# Minibinder design against LolB

The target is the outer-membrane lipoprotein LolB from Paraglaciecola, possibly a single domain of it.

Target sequence: MLASCPYIKQTFSAFILIFYLAGCATPPKPTVSLNSAAHQLSLEQQDHWLIKGKLGFKSPEKKQSANFRWQQTQDQYQLNMTSIIGTSLLNMRGDDEGVTLVADDETYQDADASHLIWRVTGWQIPVEKLRFWIKGQHQNKDQVITSEQGWVSQLQPICDNCENWLINYDNYKLVDKVWLPHKVVLNNSLNNSQLLIRINTWDLHE

Starting binder sequence: MSELKRLFERFQEAFFRYLKNPNPDSADELEKRLEEYLKEMKKNKKYSRQSEREFFEFFFRYEHQLPPEVRERLQKLIRKYL

This is the structural model for those sequences.
Amino acid sequence: MLASCPYIKQTFSAFILIFYLAGCATPPKPTVSLNSAAHQLSLEQQDHWLIKGKLGFKSPEKKQSANFRWQQTQDQYQLNMTSIIGTSLLNMRGDDEGVTLVADDETYQDADASHLIWRVTGWQIPVEKLRFWIKGQHQNKDQVITSEQGWVSQLQPICDNCENWLINYDNYKLVDKVWLPHKVVLNNSLNNSQLLIRINTWDLHE
Amino acid sequence: MSELKRLFERFQEAFFRYLKNPNPDSADELEKRLEEYLKEMKKNKKYSRQSEREFFEFFFRYEHQLPPEVRERLQKLIRKYL
């Protein structure tokens, strides 16, 4: 009864019989797709959250980091970035209608947050999509790899002008009733840049 | 509005011309056309949101193909006017 016995390689000399050894158990049932669908539904319900942590940006030409605080309330958001010693680097707030950013006592306004972030930091960040990607939410057409628990571990978005992005997720923890990533890495293949987001806390009541 | 569209097209042409034949003269032409376009866009800032979106869609798509020195020159111009 060694049908599951992997590494007794008895090269055919005595056939033997056959035992179940480990590893020859039935494959896991295909519950990953059900767990993934349930998880995505739980993420779709999260339209209020506050996250705090650290951002790291890396490109061939530079590396930069900052502390951040990001409050999301439905379509409205506020992002604060500070230096390691707590000096304000930028404050941005916006919604679907427009964005205001303050940095170095200068005020900037635009319809597109990605333009303002680029002006101040030089980072190409798809801020409008990051609202969904930061928690692991994706569209049905996107290419994803999921963990055994059904959580997204890798996301490749499928849309016009977004195929250059590859997002990796790690360090999932249970926050209230939702499993949320605490490490999110966005890679941009067009310019070989990376945004590393380390989330210290998720607060879902804000 | 037609003037802003014309200047954007001239900038795009200079951009691709530089990529096809990179040299100091084509880099200077590219920078000149960008500055002309940005100046005109700044004059009409209230009506330029669509133009600004089209510009950044183009620039973000192609800027990585520029050598770092030329890319930095253009980035400085963009930050100066926008």

All structures and binding effects described here are computed, not measured.

## 1. Binder position 64

Should His64 be mutated to Asp, recognition of the target is predicted to deteriorate. In the starting design, His64 sits on helix 3 and rests against the target's loop residues Leu190 and Asn191. With Asp, the binder cannot be placed reliably. A short, charged side chain is probably a poor substitute for a ring lying against leucine. The starting design remains the incumbent.

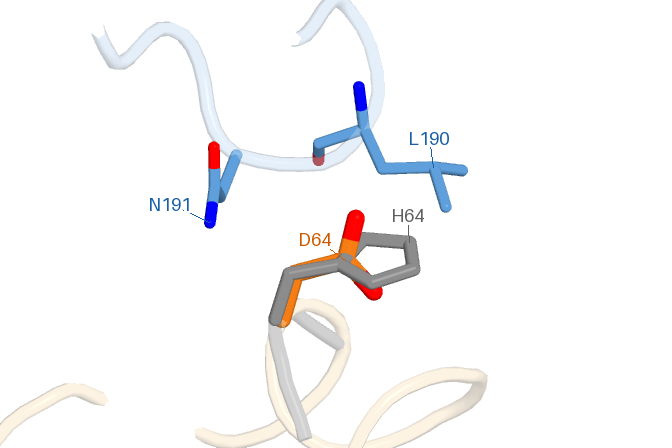
His64 to Asp, overlaid on the earlier pose near target Leu190 and Asn191, with the old side chain gray, the new one orange and target residues blue. Each close-up shows one of several predicted models, with close polar atoms joined by dashes; the description keeps to bonds found in a majority of the models.

## 2. Binder positions 41 and 47

Met41 to Leu with Tyr47 to Lys: a better binder, by prediction. Neither position 41 on helix 2 nor position 47 on helix 3 touches the target consistently, before or after. The contacts therefore do not explain the gain, and neither mutation can be credited alone. Both are carried into the new incumbent.

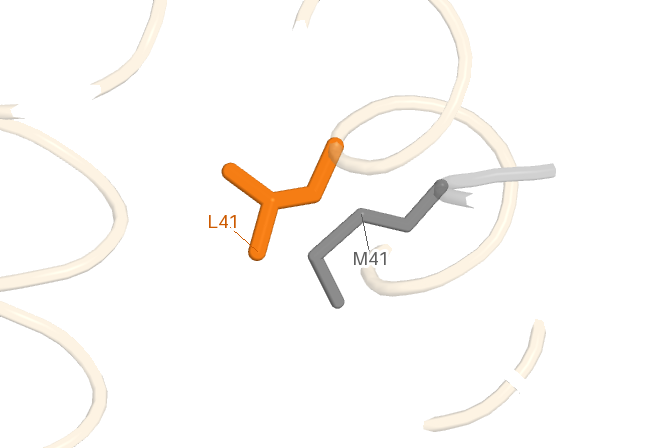
Met41 to Leu, with no target residue near enough to draw.

## 3. Binder positions 49 and 64

Swapped into the incumbent, Arg49 to Ser and His64 to Leu severely impair predicted binding. On helix 3, Arg49 hydrogen-bonds to the backbone of target Glu97 and leans on target Ala111, while His64 lies against target Asn191. The variant has no dependable pose. Ser lacks arginine's reach, and Leu lacks histidine's polar ring, so either could be responsible. Both are dropped.

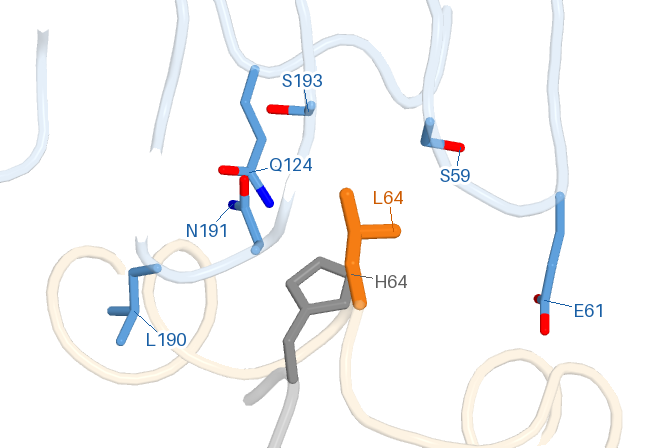
His64 to Leu among target residues including Gln124, Leu190 and Asn191.

## 4. Binder position 57

Should Glu57 become Asp, recognition of the target is expected to continue roughly unaltered. Glu57, on helix 3, forms a hydrogen bond with target Asn161. Asp keeps the charge but is one carbon shorter and only grazes that residue. The bond apparently contributes little, and the incumbent keeps Glu.

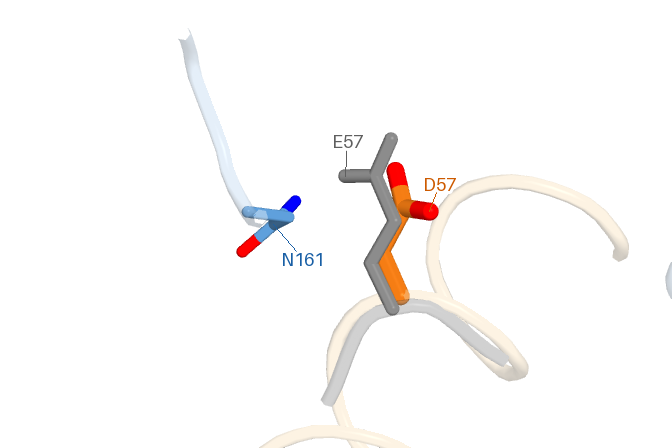
Glu57 to Asp beside target Asn161.

## 5. Binder position 53

Arg53 to Glu: a worse binder in the prediction. Arg53, on helix 3, only brushes target Asp112 and His115, yet the Glu variant has no convincing placement. Reversing the charge puts a carboxylate near Asp112, probably turning a loose attraction into repulsion. Arg stays.

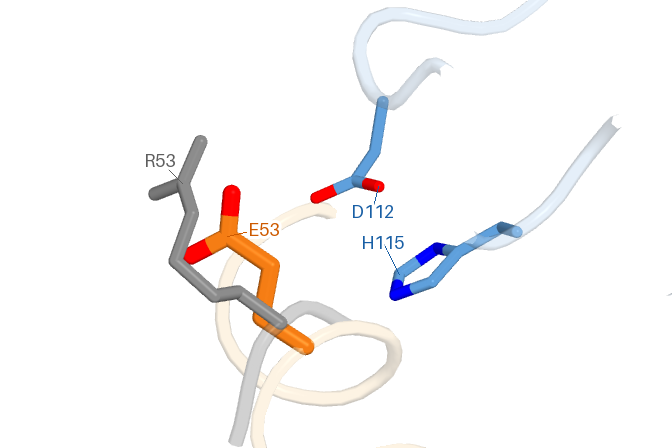
Arg53 to Glu near target Asp112 and His115.

## 6. Binder positions 49, 56 and 60

Introduced together, Arg49 to Leu, Phe56 to Leu and Phe60 to Glu sharply impair modelled binding. In the incumbent, Arg49 reaches the target's Glu97 backbone and Ala111. Further along helix 3, Phe56 packs against target His115 and Trp118, and Phe60 against target Trp118 and Gln124.

The variant cannot be positioned with confidence. Stripping aromatic rings from around the tryptophan and bringing in a charge is a plausible cause, although the effect of losing Arg49 cannot be separated out. None of the mutations is kept.

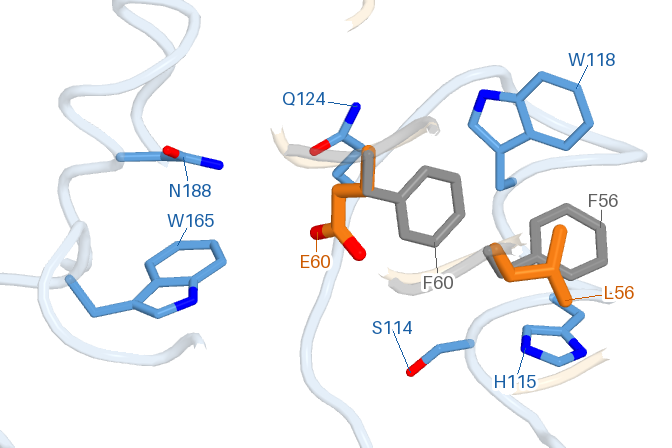
Phe60 to Glu and Phe56 to Leu, overlaid on the earlier pose near target His115, Trp118 and Gln124.

## 7. Binder positions 57 and 60

Should Glu57 be changed to Ala and Phe60 to Leu, predicted recognition deteriorates greatly. The incumbent uses these side chains to hydrogen-bond to target Asn161 and to cover target Trp118 and Gln124, respectively. No reliable pose emerges without them. Since loosening the Asn161 contact costs little in variant 4, Phe60 to Leu is the likelier cause, suggesting that hydrophobicity alone cannot replace the flat ring. The incumbent stands.

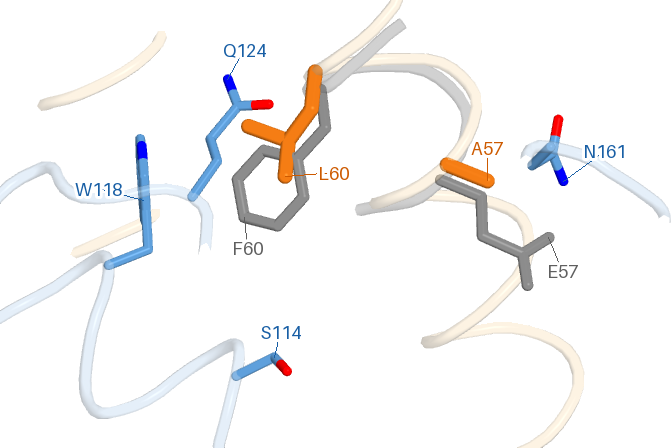
Phe60 to Leu and Glu57 to Ala, with target Trp118, Gln124 and Asn161.

## 8. Binder position 52

Glu52 to Lys: a far better binder, as computed. Glu52, on helix 3, holds its negative charge close to Asp110 on a target strand. Lys forms a salt bridge with that aspartate and also rests against target His115.

Elsewhere, binder Arg53 gains a salt bridge with target Asp112, and Phe60 gains a backbone hydrogen bond to target Gln124, while Arg61 loses its hydrogen bond to target Asn161. Replacing repulsion with attraction probably lets the helix settle against this acidic patch. Lys52 joins the incumbent.

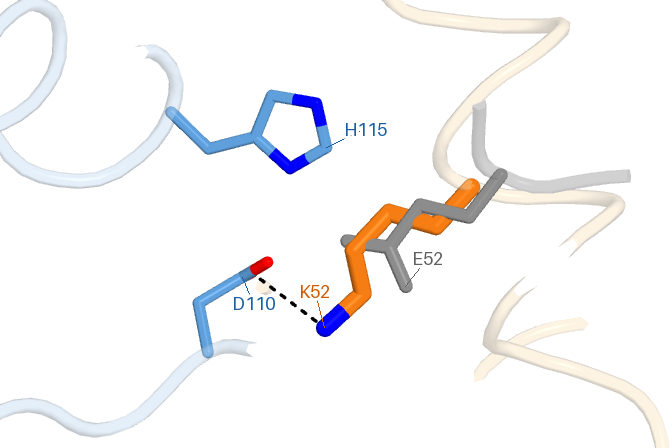
Glu52 to Lys beside target Asp110 and His115.

## 9. Binder position 60

Swapped into the incumbent, Phe60 to Gln drastically impairs predicted binding. Phe60 packs on target Trp118 and Gln124 and has a backbone hydrogen bond to the latter. With Gln, the binder's placement becomes uncertain. This lone mutation shows that position 60 matters in its own right, presumably because a flexible, polar side chain cannot match the ring's packing surface. Phe is retained.

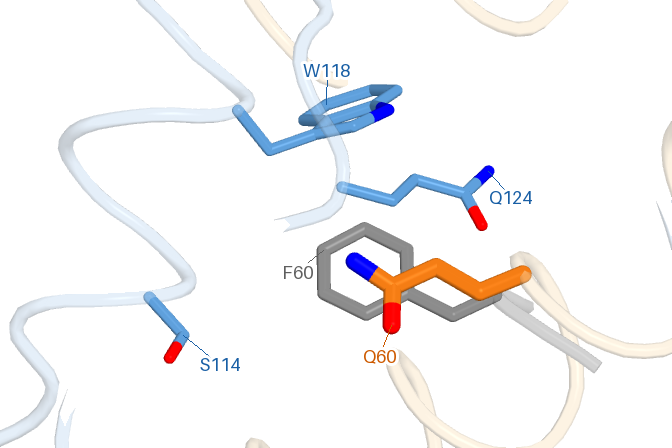
Phe60 to Gln near target Ser114, Trp118 and Gln124.

## 10. Binder position 53

Should Arg53 be replaced by Asn, recognition of the target is expected to deteriorate. The incumbent's salt bridge with target Asp112 gives way to glancing contact with Asp112 and His115. With both Glu and Asn faring worse, the position appears to need a long, positive side chain, and merely avoiding a negative one is not enough. Arg53 remains.

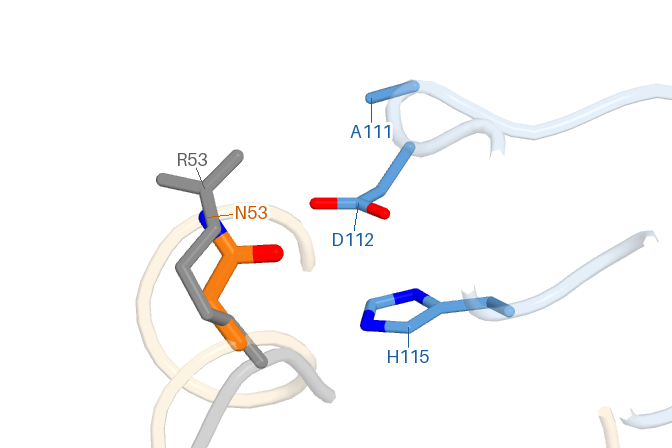
Arg53 to Asn near target Ala111, Asp112 and His115.

## 11. Binder positions 74, 75 and 79

Leu74 to Val, Gln75 to Arg and Arg79 to Leu: a better predicted binder. All three lie on helix 4. Position 74 has no consistent target contact with either side chain, and Arg75 lies against target Trp118 as Gln did. Arg79 packs on that tryptophan and makes backbone hydrogen bonds with target Trp118 and Arg119, whereas Leu79 simply packs against both. Binder Arg61 also recovers its hydrogen bond to target Asn161.

Leucine may suit the tryptophan and the nonpolar stem of Arg119 while removing a positive charge from beside the latter, but no mutation is isolated here. All three enter the incumbent.

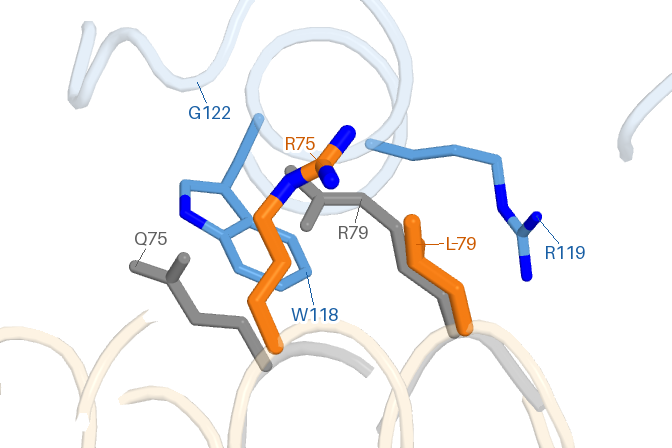
Arg79 to Leu and Gln75 to Arg, with target Trp118, Arg119 and Gly122.

## 12. Binder positions 30, 53 and 78

Made together in the incumbent, Leu30 to Ile, Arg53 to Asn and Ile78 to Val impair computed binding. Position 30, on helix 2, has no regular target contact either way, and Val78 on helix 4 still packs on target Trp118. Asn53 again gives up the salt bridge with target Asp112.

Binder Phe60 also loses its backbone hydrogen bond to target Gln124, and His64 loses its packing and hydrogen bond with target Leu190. Given variant 10, Asn53 could account for the decline, though the others may contribute. All are discarded.

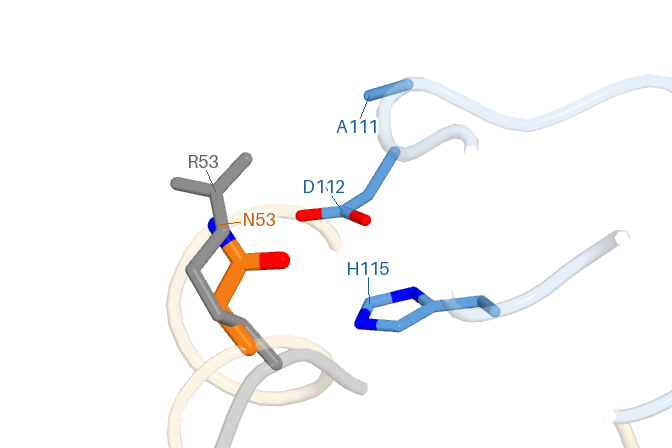
Arg53 to Asn, with target Ala111, Asp112 and His115.

## 13. Binder positions 63, 75 and 82

Should Glu63 become His, Arg75 revert to Gln and Leu82 become Glu, modelled recognition deteriorates steeply. In the incumbent, Glu63 on helix 3 hydrogen-bonds to target Gln124, Arg75 lies on target Trp118, and the terminal Leu82 makes a backbone hydrogen bond to target Arg119. The variant yields no trustworthy pose. Earlier incumbents accommodate Gln75, so suspicion falls more on the other mutations, and His63 may be unable to reproduce the glutamate's bond. The incumbent is unchanged.

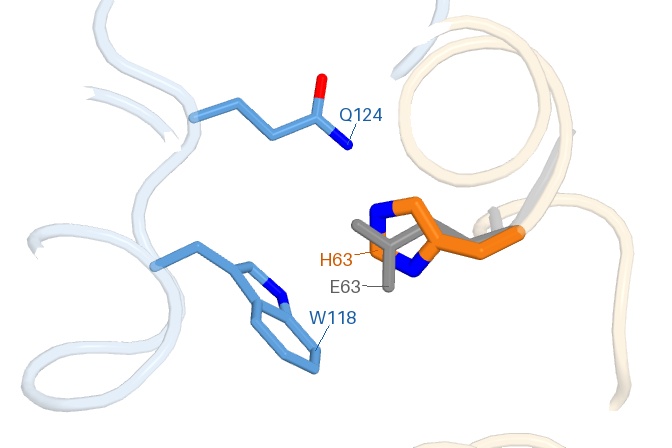
Glu63 to His, overlaid on the earlier pose near target Trp118 and Gln124.

## 14. Binder positions 57 and 63

Glu57 to Asp with Glu63 to Ala: a much worse binder, by prediction. Position 57 now only skims target Asn161 with either side chain, but Ala63 cannot make the hydrogen bond to target Gln124.

The surrounding contacts shift too. Binder Arg49, Arg53 and Phe60 lose, respectively, the packing on target Ala111, the salt bridge with Asp112 and the backbone bond to Gln124. Phe60 picks up target His115, Phe56 meets target Arg119, and Lys52 comes near that arginine's like charge. Because Asp57 is roughly neutral in variant 4, Ala63 is the probable cause, suggesting that Glu63 helps hold the helix in register. Neither mutation is adopted.

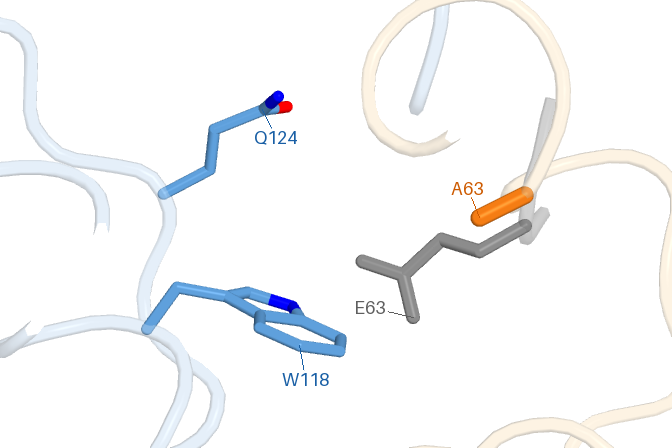
Glu63 to Ala near target Trp118 and Gln124.

## 15. Binder positions 57, 60 and 78

Swapped into the incumbent, Glu57 to Gln, Phe60 to Trp and Ile78 to Leu greatly impair predicted binding. Gln57 still only grazes target Asn161. Trp60 keeps the packing on target Trp118 and Gln124 and adds Ser114, but loses the backbone hydrogen bond. Leu78 touches target Arg119 as well as Trp118.

Binder Phe56 and Arg75 gain contacts with target Arg119, and Pro68 with target Glu61. However, binder Arg49 leaves target Ala111, Arg53 loses its salt bridge with Asp112, and His64 loses its hydrogen bond to the Leu190 backbone. The bulkier Trp may displace helix 3, though the combination prevents assigning blame. The incumbent holds.

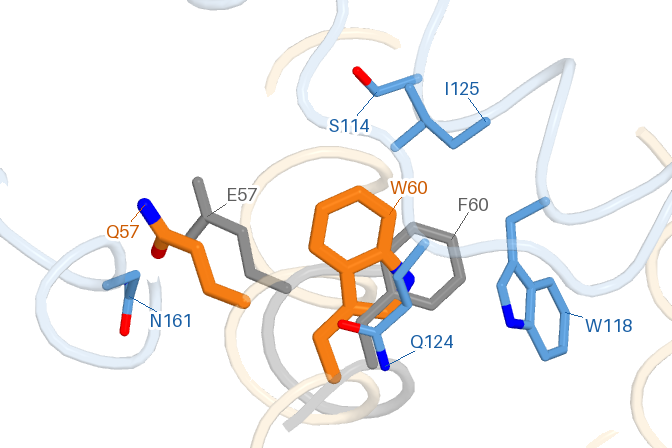
Phe60 to Trp and Glu57 to Gln, with target residues including Ser114, Trp118, Gln124 and Asn161.

## What the predictions favor against LolB

The best design is variant 11, which has a confidently modelled interface and is predicted to bind far better than the start. It carries Met41 to Leu, Tyr47 to Lys, Glu52 to Lys, Leu74 to Val, Gln75 to Arg and Arg79 to Leu.

Final binder sequence: MSELKRLFERFQEAFFRYLKNPNPDSADELEKRLEEYLKELKKNKKKSRQSKREFFEFFFRYEHQLPPEVRERVRKLILKYL

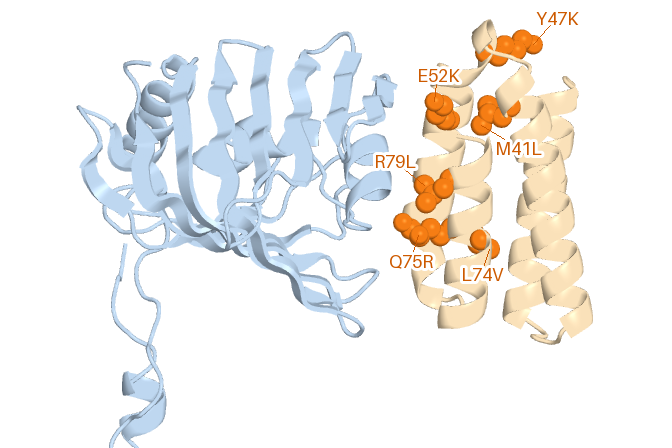
The final complex, with the target pale blue, the binder pale orange and side chains that differ from the start as orange spheres.

The predictions favor aromatic and aliphatic packing around target Trp118, supplied by binder Phe56, Phe59, Phe60, Ile78, Leu79 and Arg75. Position 60 appears to need the size and shape of Phe, since every variant with Glu, Leu, Gln or Trp there fares far worse, although only Gln is tested alone.

They also favor long, positive side chains facing the target's acidic patch, with Lys52 paired to Asp110 and Arg53 to Asp112. Around these, Glu63 is best kept as a hydrogen-bond partner for target Gln124, and His64 as a ring against target Leu190 and Asn191. Binder Arg61 and Arg71 form salt bridges with target Glu163 and Glu61, respectively, but neither is tested by mutation.

The changes to avoid, by these predictions, are negative charge at binder positions 52, 53 or 64, a short neutral residue at 53, and replacements for Phe60 or Glu63, even when new contacts appear elsewhere.